User: The target is Replication protein a3 from Anaeramoeba flamelloides.

Target sequence: MSSATPRINFKYLSEFEGKTIRIVGKVGEKQGNNVILHTTDNGQVIVDRSNNLEKNYQTNNVEVLGVWNNNQLSELTFFNLSDNFDFDTHNQMIDLSMKHKEIFM

Starting minibinder: DVLDVFKKIKKVFRTRPGEITDEEKMELKDLANELLYLIVKIREAEKSEEDNEEKKKKYRKKIKKIIKKILKLIKKIAKRKQ

Co-folded model of the target and the binder:
């Protein structure tokens, strides 16, 4: 078990069932307590915000820290990111981290 | 060089797995992930059309500090008898 929470994107989510992750995306449609997050690699993630209903995302891009389980991300916390956050650079760094899982995961 | 630092961490994990405490392993992973994040921040600043030299200087300073912490810990582990 690593204390570091891995930063991943949509294409790697299947490897992280039951694990706490960080994922970045553009805030999309709100569906009850859930929000659709459009990830940096153009996937869609349902974020269950039930544990943070009193806090609102303040920017268009956010990083969500949560538990990935059963095709849903249970939010623990979030971080507001700039509107010009570089998705391509972020994806390239994720690819690098997945190539070297033993030091990043 | 940042890639050299990642290679050194990898080497320590592979050659001295029984000599690294769980606490040290977690610290190295945390520092490596923080280093990776700061590289992303510098790359964002480099792509901007605006003058971001002060921001880039700040991030480079943080990177140097993290690299020092990593190398110090690796040296500590490398000096340890089995």
């Amino acid at each position: 078990m690593s204390s570091a929470t891995p930063r991943i994107n949509f294409k790697y989510l299947s490897e992280f069932e039951g694990k706490t992750i960080r994922i970045v995306g553009k805030v999309g449609e709100k569906q009850g307590n859930n929000v659709i997050l459009h990830t940096t690699d153009n996937g869609q993630v349902i974020v269950d915000r039930s544990n943070n209903l009193e806090k609102n995302y303040q920017t268009n891009n956010v990083e969500v820290l949560g538990v990935w389980n059963n095709n849903q991300l249970s939010e623990l916390t979030f971080f507001n990111l700039s509107d010009n956050f570089d998705f391509d650079t972020h994806n390239q760094m994720i690819d690098l981290s997945m190539k070297h899982k033993e030091i990043f995961m | 060089d940042v890639l050299d630092v990642f290679k050194k961490i990898k080497k320590v994990f592979r050659t001295r797995p029984g000599e690294i405490t769980d606490e040290e392993k977690m610290e190295l992973k945390d520092l490596a992930n923080e280093l990776l994040y700061l590289i992303v921040k510098i790359r964002e600043a480099e792509k901007s059309e605006e003058d971001n030299e002060e921001k880039k200087k700040k991030y480079r300073k943080k990177i140097k500090k993290i690299i020092k912490k990593i190398l110090k810990l690796i040296k500590k582990i490398a000096k340890r008898k089995q």

All structures and binding effects discussed here are computed predictions, and none has been measured.

What does the binder mutation D30S do in round one?

Advisor: It is predicted to be tolerated. D30, on binder helix 2, lies against target A4 and hydrogen bonds to its backbone. Serine only grazes target S3, so that bond appears dispensable. The starting design remains the incumbent.

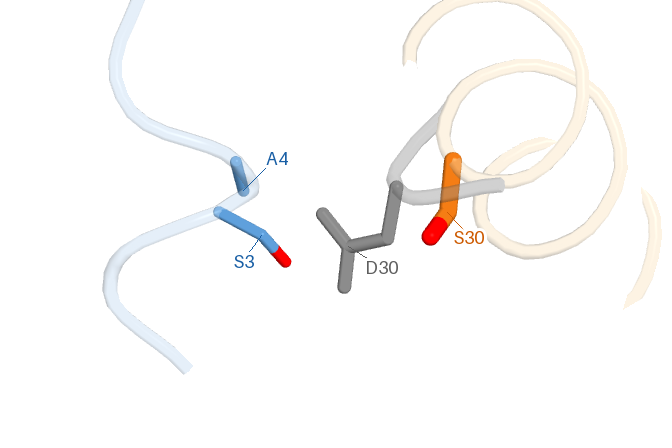
D30S near target S3 and A4, with the old side chain gray, the new one orange and target residues blue. Only one of the repeated predictions is pictured each time, with dashes for its possible hydrogen bonds; the text follows the consensus of the predictions, so the two can differ.

User: Round two is I9E+D30L+R43T. What happens?

Advisor: Predicted affinity decreases sharply. In the incumbent, helix 1 residue I9 touches target I103, D30 bonds to target A4, and helix 2 residue R43 reaches target T89 and Q92. The variant cannot be placed reliably. A charge beside nonpolar I103 may be costly, but no mutation can be singled out.

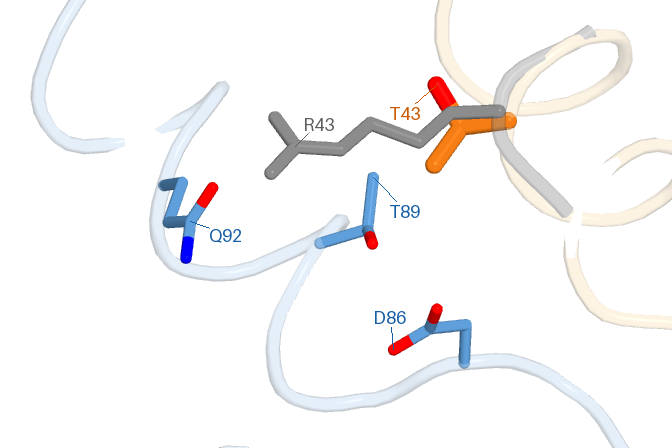
R43T laid onto the earlier pose, with target D86, T89 and Q92.

User: What about F13V?

Advisor: It is predicted to be damaging. F13, on helix 1, covers target E102 and I103. Valine may be too short to do the same, although the variant's position on the target is uncertain.

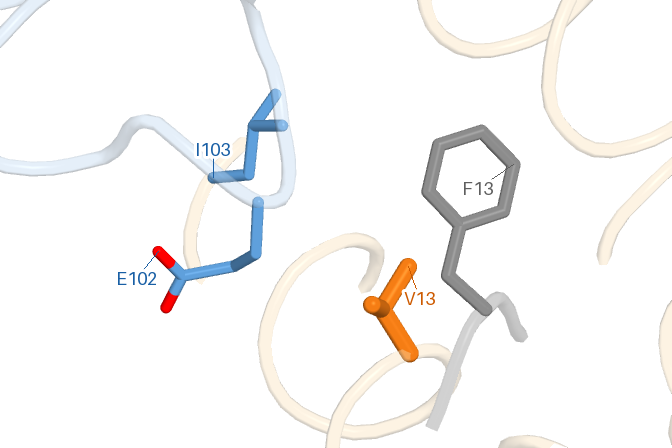
F13V beside target E102 and I103.

User: How does A32H fare?

Advisor: The prediction is a large loss of affinity. A32, on helix 2, sits against target F104. No dependable binding arrangement emerges with histidine, whose polar ring probably crowds a spot that suits a methyl group.

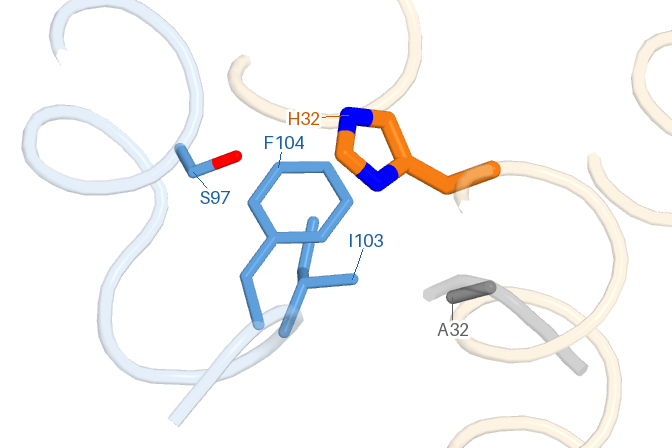
A32H with target S97, I103 and F104.

User: And F6W+R14H+D30S?

Advisor: Together they are predicted to be damaging. On helix 1, F6 contacts target I103 and F104, and R14 forms a salt bridge with target E102. The new contacts are uncertain. Since D30S is tolerated alone, suspicion falls on the bulkier tryptophan, the loss of positive charge, or both.

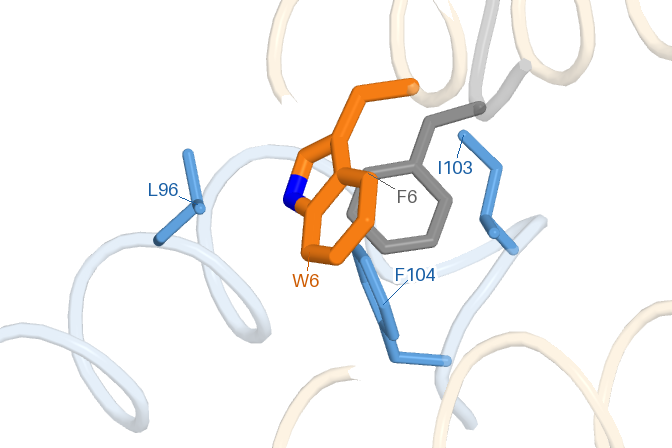
F6W with target L96, I103 and F104.

User: What does I9T do?

Advisor: Predicted affinity decreases. Threonine is smaller and more polar than isoleucine, so it plausibly makes a poorer partner for target I103, though the complex is too uncertain to confirm this. The starting design is still the incumbent.

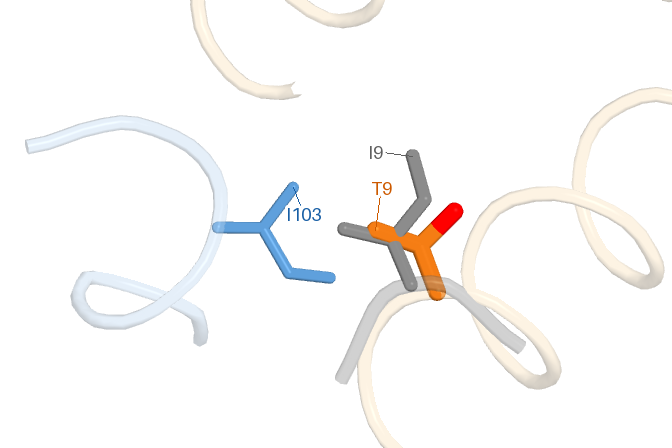
I9T beside target I103.

User: Round seven is K10R. What is the outcome?

Advisor: It is predicted to be strongly advantageous and becomes the incumbent. K10, on helix 1, hydrogen bonds to target H100 and touches E102. Arginine keeps the bond and rests against target I103, perhaps helped by its longer reach and flat end. Elsewhere, binder Y37 gains target M93 and R14 lies closer along E102, while binder F13 and R43 lose contact with I103 and T89, respectively. These shifts only partly explain so large a gain.

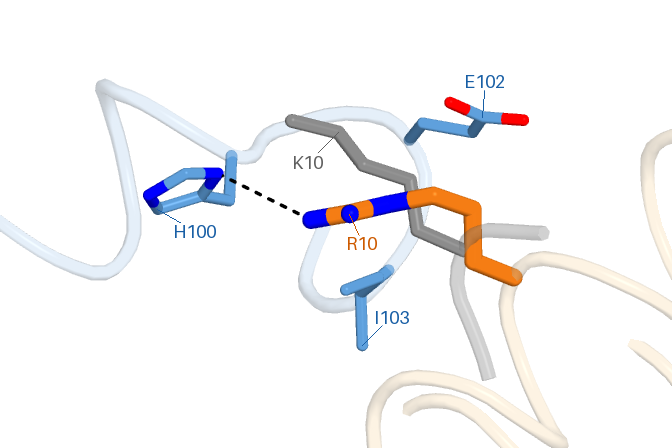
K10R with target H100, E102 and I103.

User: What happens with M26E?

Advisor: Predicted affinity falls steeply. M26, on helix 2, contacts target A4 in the incumbent, whereas glutamate just brushes S2. The interface also shifts, with binder R10 leaving target I103 and Y37 leaving R7 and M93, despite gains elsewhere. A nonpolar side chain seems to suit the target's N-terminal loop better than an acid.

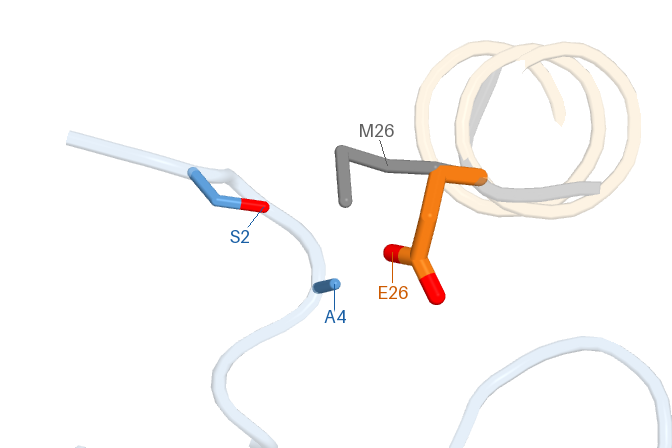
M26E near target S2 and A4, with the old binder laid onto the new pose.

User: And Y37F?

Advisor: This is predicted to be tolerated, leaving the incumbent in place. Both rings lie against target R7 and M93 from helix 2, suggesting that the tyrosine hydroxyl adds little.

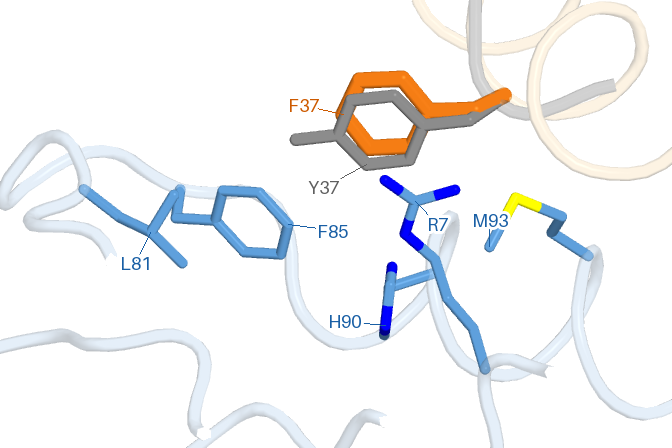
Y37F among target R7, L81, F85, H90 and M93.

User: How about R14K?

Advisor: Predicted affinity is essentially unchanged, and R14 stays. Lysine gives up the salt bridge to target E102, but binder R10 takes it over, which may compensate.

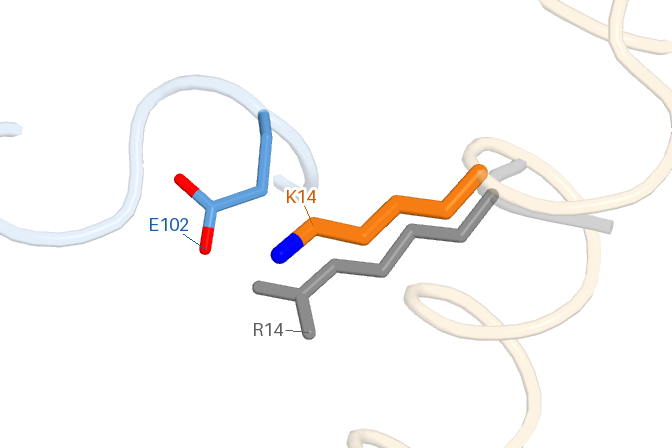
R14K near target E102.

User: What does F13H do?

Advisor: It is predicted to be severely damaging. Histidine still touches target E102, while binder Y37 loses target M93 and I9 gains I103, which hardly explains the drop. Taken with F13V, it suggests that this position needs a side chain both large and nonpolar.

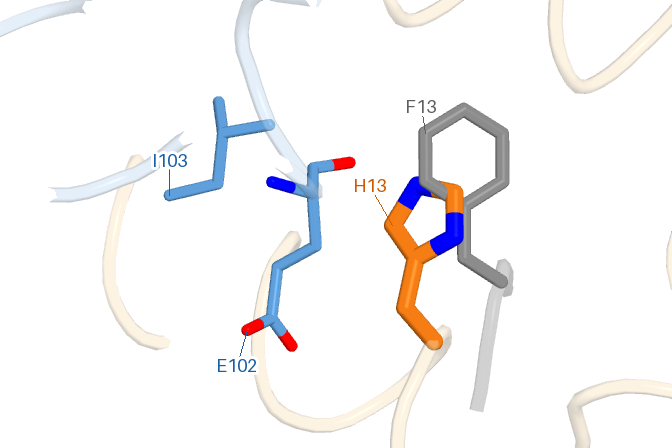
F13H with target E102 and I103.

User: Round twelve is M26V. How does it compare?

Advisor: Predicted affinity increases, making this the new incumbent. Valine meets target S2 and S3 where methionine meets A4, and binder F13 regains target I103. A compact nonpolar group may seat the N-terminal loop better, consistent with the poor showing of glutamate.

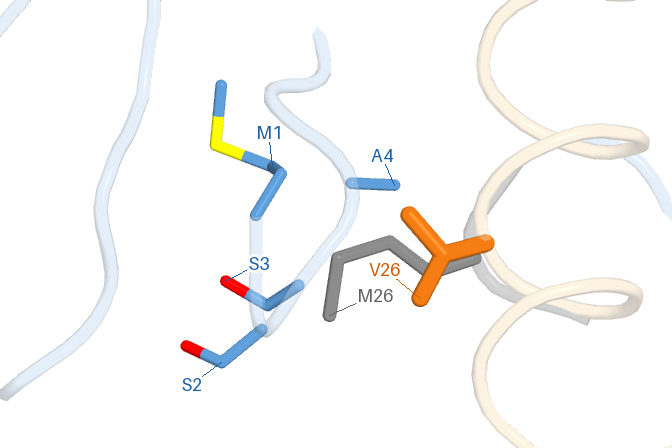
M26V with target M1, S2, S3 and A4.

User: What about D30N?

Advisor: It is predicted to be tolerated but is not carried forward. D30 now touches target A4 and bonds to the backbone of T5. Asparagine keeps both and adds a hydrogen bond to T5 itself, perhaps too exposed to water to matter.

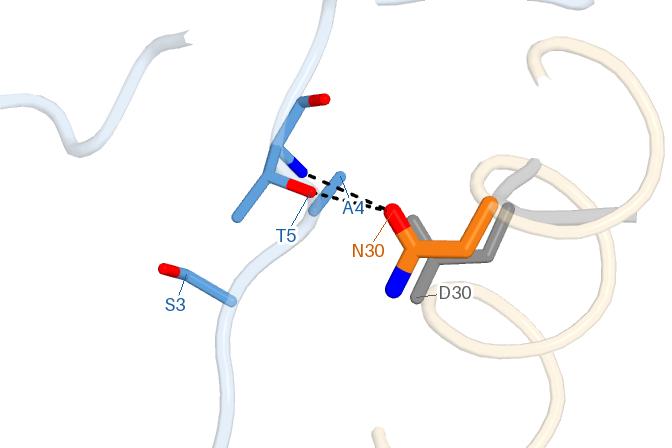
D30N with target S3, A4 and T5.

User: And D30M+N33Y+Y37F?

Advisor: The combination is predicted to be damaging. M30 loses the target's N-terminal loop. On helix 2, N33 hydrogen bonds to the backbone of target F104, whereas tyrosine bonds to that of R7 and touches M93 and F104. F37 moves to target T89, and binder K29 releases M105. A weakened hold on the target's C-terminus may be responsible, but only Y37F, tolerated earlier, has been seen alone.

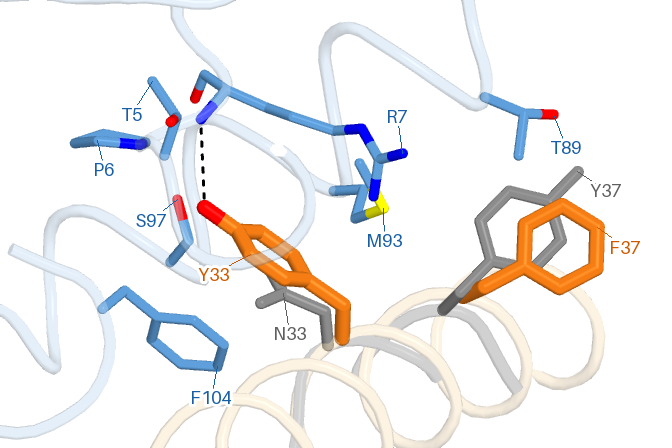
N33Y and Y37F near target R7, T89, M93 and F104, with the old binder laid onto the new pose.

User: What does K11D do?

Advisor: Predicted affinity holds level, and K11 stays. Neither side chain makes lasting contact with the target from this helix 1 position, which probably explains why reversing the charge is tolerated.

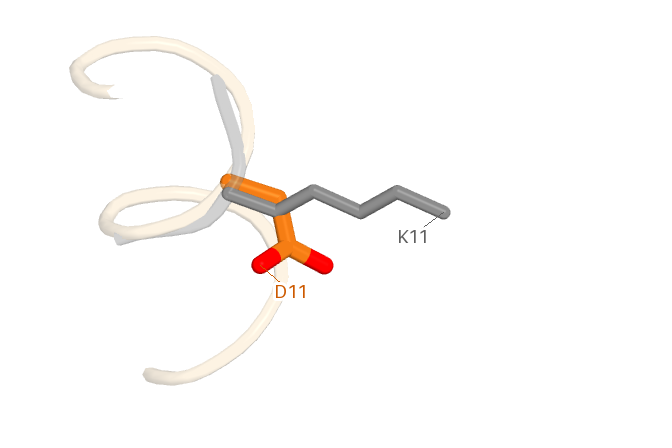
K11D, with no target residue close enough to draw.

User: How does K29N+A32L+Y37W fare?

Advisor: Predicted affinity decreases greatly. K29, on helix 2, touches target A4 and M105 and bonds to the M105 backbone; asparagine bonds to the backbone of I103 and F104 instead. L32 presses against those same residues, and W37 spreads across target R7, V24, E63, L81, F85 and H90. Binder R10 loses E102 and I103. Crowding at position 32 would agree with A32H, but the mutations are not separated.

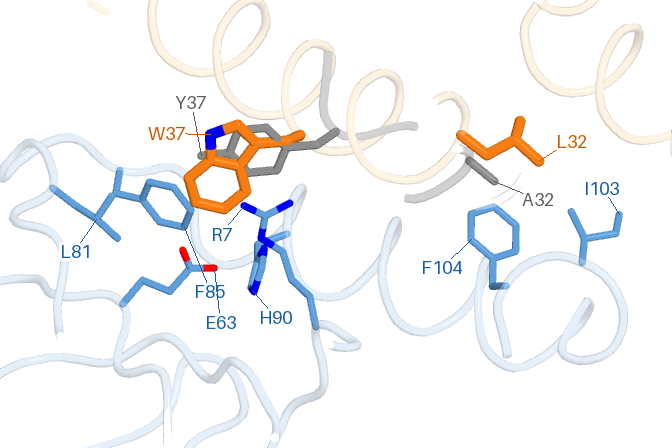
Y37W and A32L with target R7, E63, L81, F85, H90, I103 and F104.

User: And D22P+Y37W+E44S?

Advisor: This set is predicted to be advantageous and becomes the incumbent. W37 keeps target R7 and trades M93 for V24, E63, L81 and F85. On helix 2, E44 sits near the like charge of target D86; serine removes that repulsion, bonds to the D86 backbone and touches F85. Binder I39 gains target M93, and V40 gains F85 and T89. Position 22, early in helix 2, has no persistent target contact as either residue. Broader packing and charge relief are plausible causes, though no mutation earns individual credit.

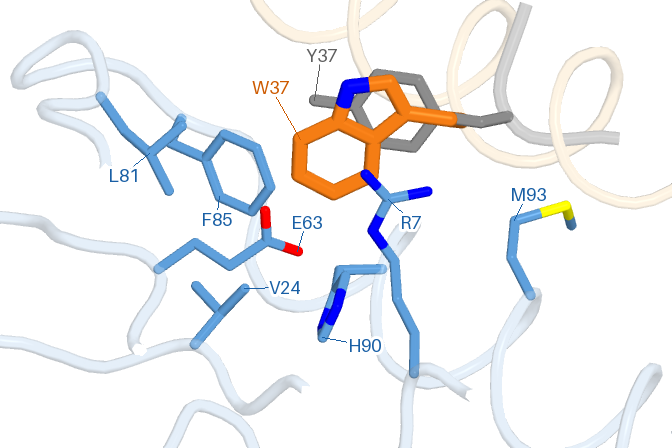
Y37W among target R7, V24, E63, L81, F85, H90 and M93.

User: What happens with K29Y+D30Y+L36M?

Advisor: It is predicted to be highly damaging. Y29 loses the backbone bond to target M105, only skimming it and I103. Y30 loses even the faint contact of D30 with target A4. On helix 2, M36 keeps the contacts of leucine with target M93 and F104 and adds S97. The lost M105 bond recurs from rounds fourteen and sixteen, making it a suspect, always alongside other changes.

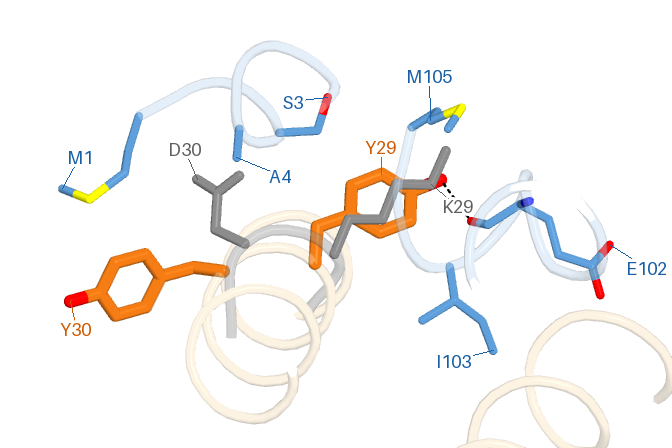
K29Y and D30Y near target M1, S3, A4, E102, I103 and M105.

User: Which design is best overall?

Advisor: The incumbent from round seventeen, carrying K10R+D22P+M26V+Y37W+E44S. Its interface is modelled with confidence, and its predicted affinity is far above that of the starting design.

Final sequence: DVLDVFKKIRKVFRTRPGEITPEEKVELKDLANELLWLIVKIRSAEKSEEDNEEKKKKYRKKIKKIIKKILKLIKKIAKRKQ

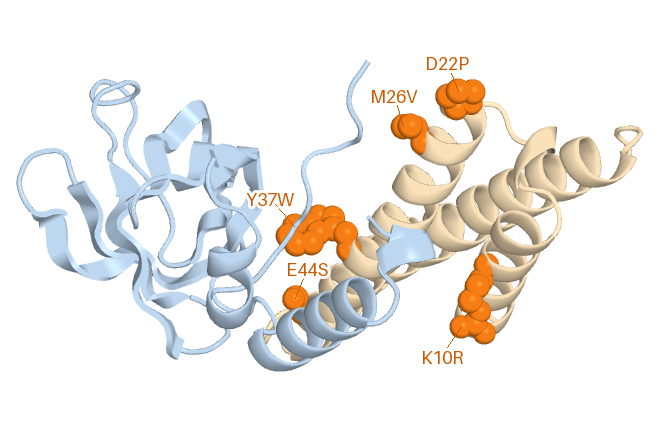
The final complex, with the target pale blue, the binder pale orange and side chains that differ from the start as orange spheres.

User: What does this target want from a binder?

Advisor: The predictions favor nonpolar cover for target I103, F104 and M93, supplied by binder F6, F13, A32 and L36, with isoleucine kept at position 9. Around target E102 they favor arginine at binder position 10, while position 14 accepts arginine or lysine. The best design also retains the hydrogen bonds from binder K29 and N33 to the backbone of target M105 and F104.

Along helix 2, the predictions favor valine at position 26, against the target's N-terminal loop, and an aromatic ring at 37, beside target R7. The best design has tryptophan there, V40 over target F85 and M93, and neutral S44 and positive K47 near target D86. Binder position 11 tolerates charge reversal, and 30 accepts small polar residues.

The predictions argue against a smaller or more polar side chain at binder positions 9 and 13, an acid at 26, and bulk at 32. Replacing K29 or N33 also looks risky, although that evidence comes only from combined mutations.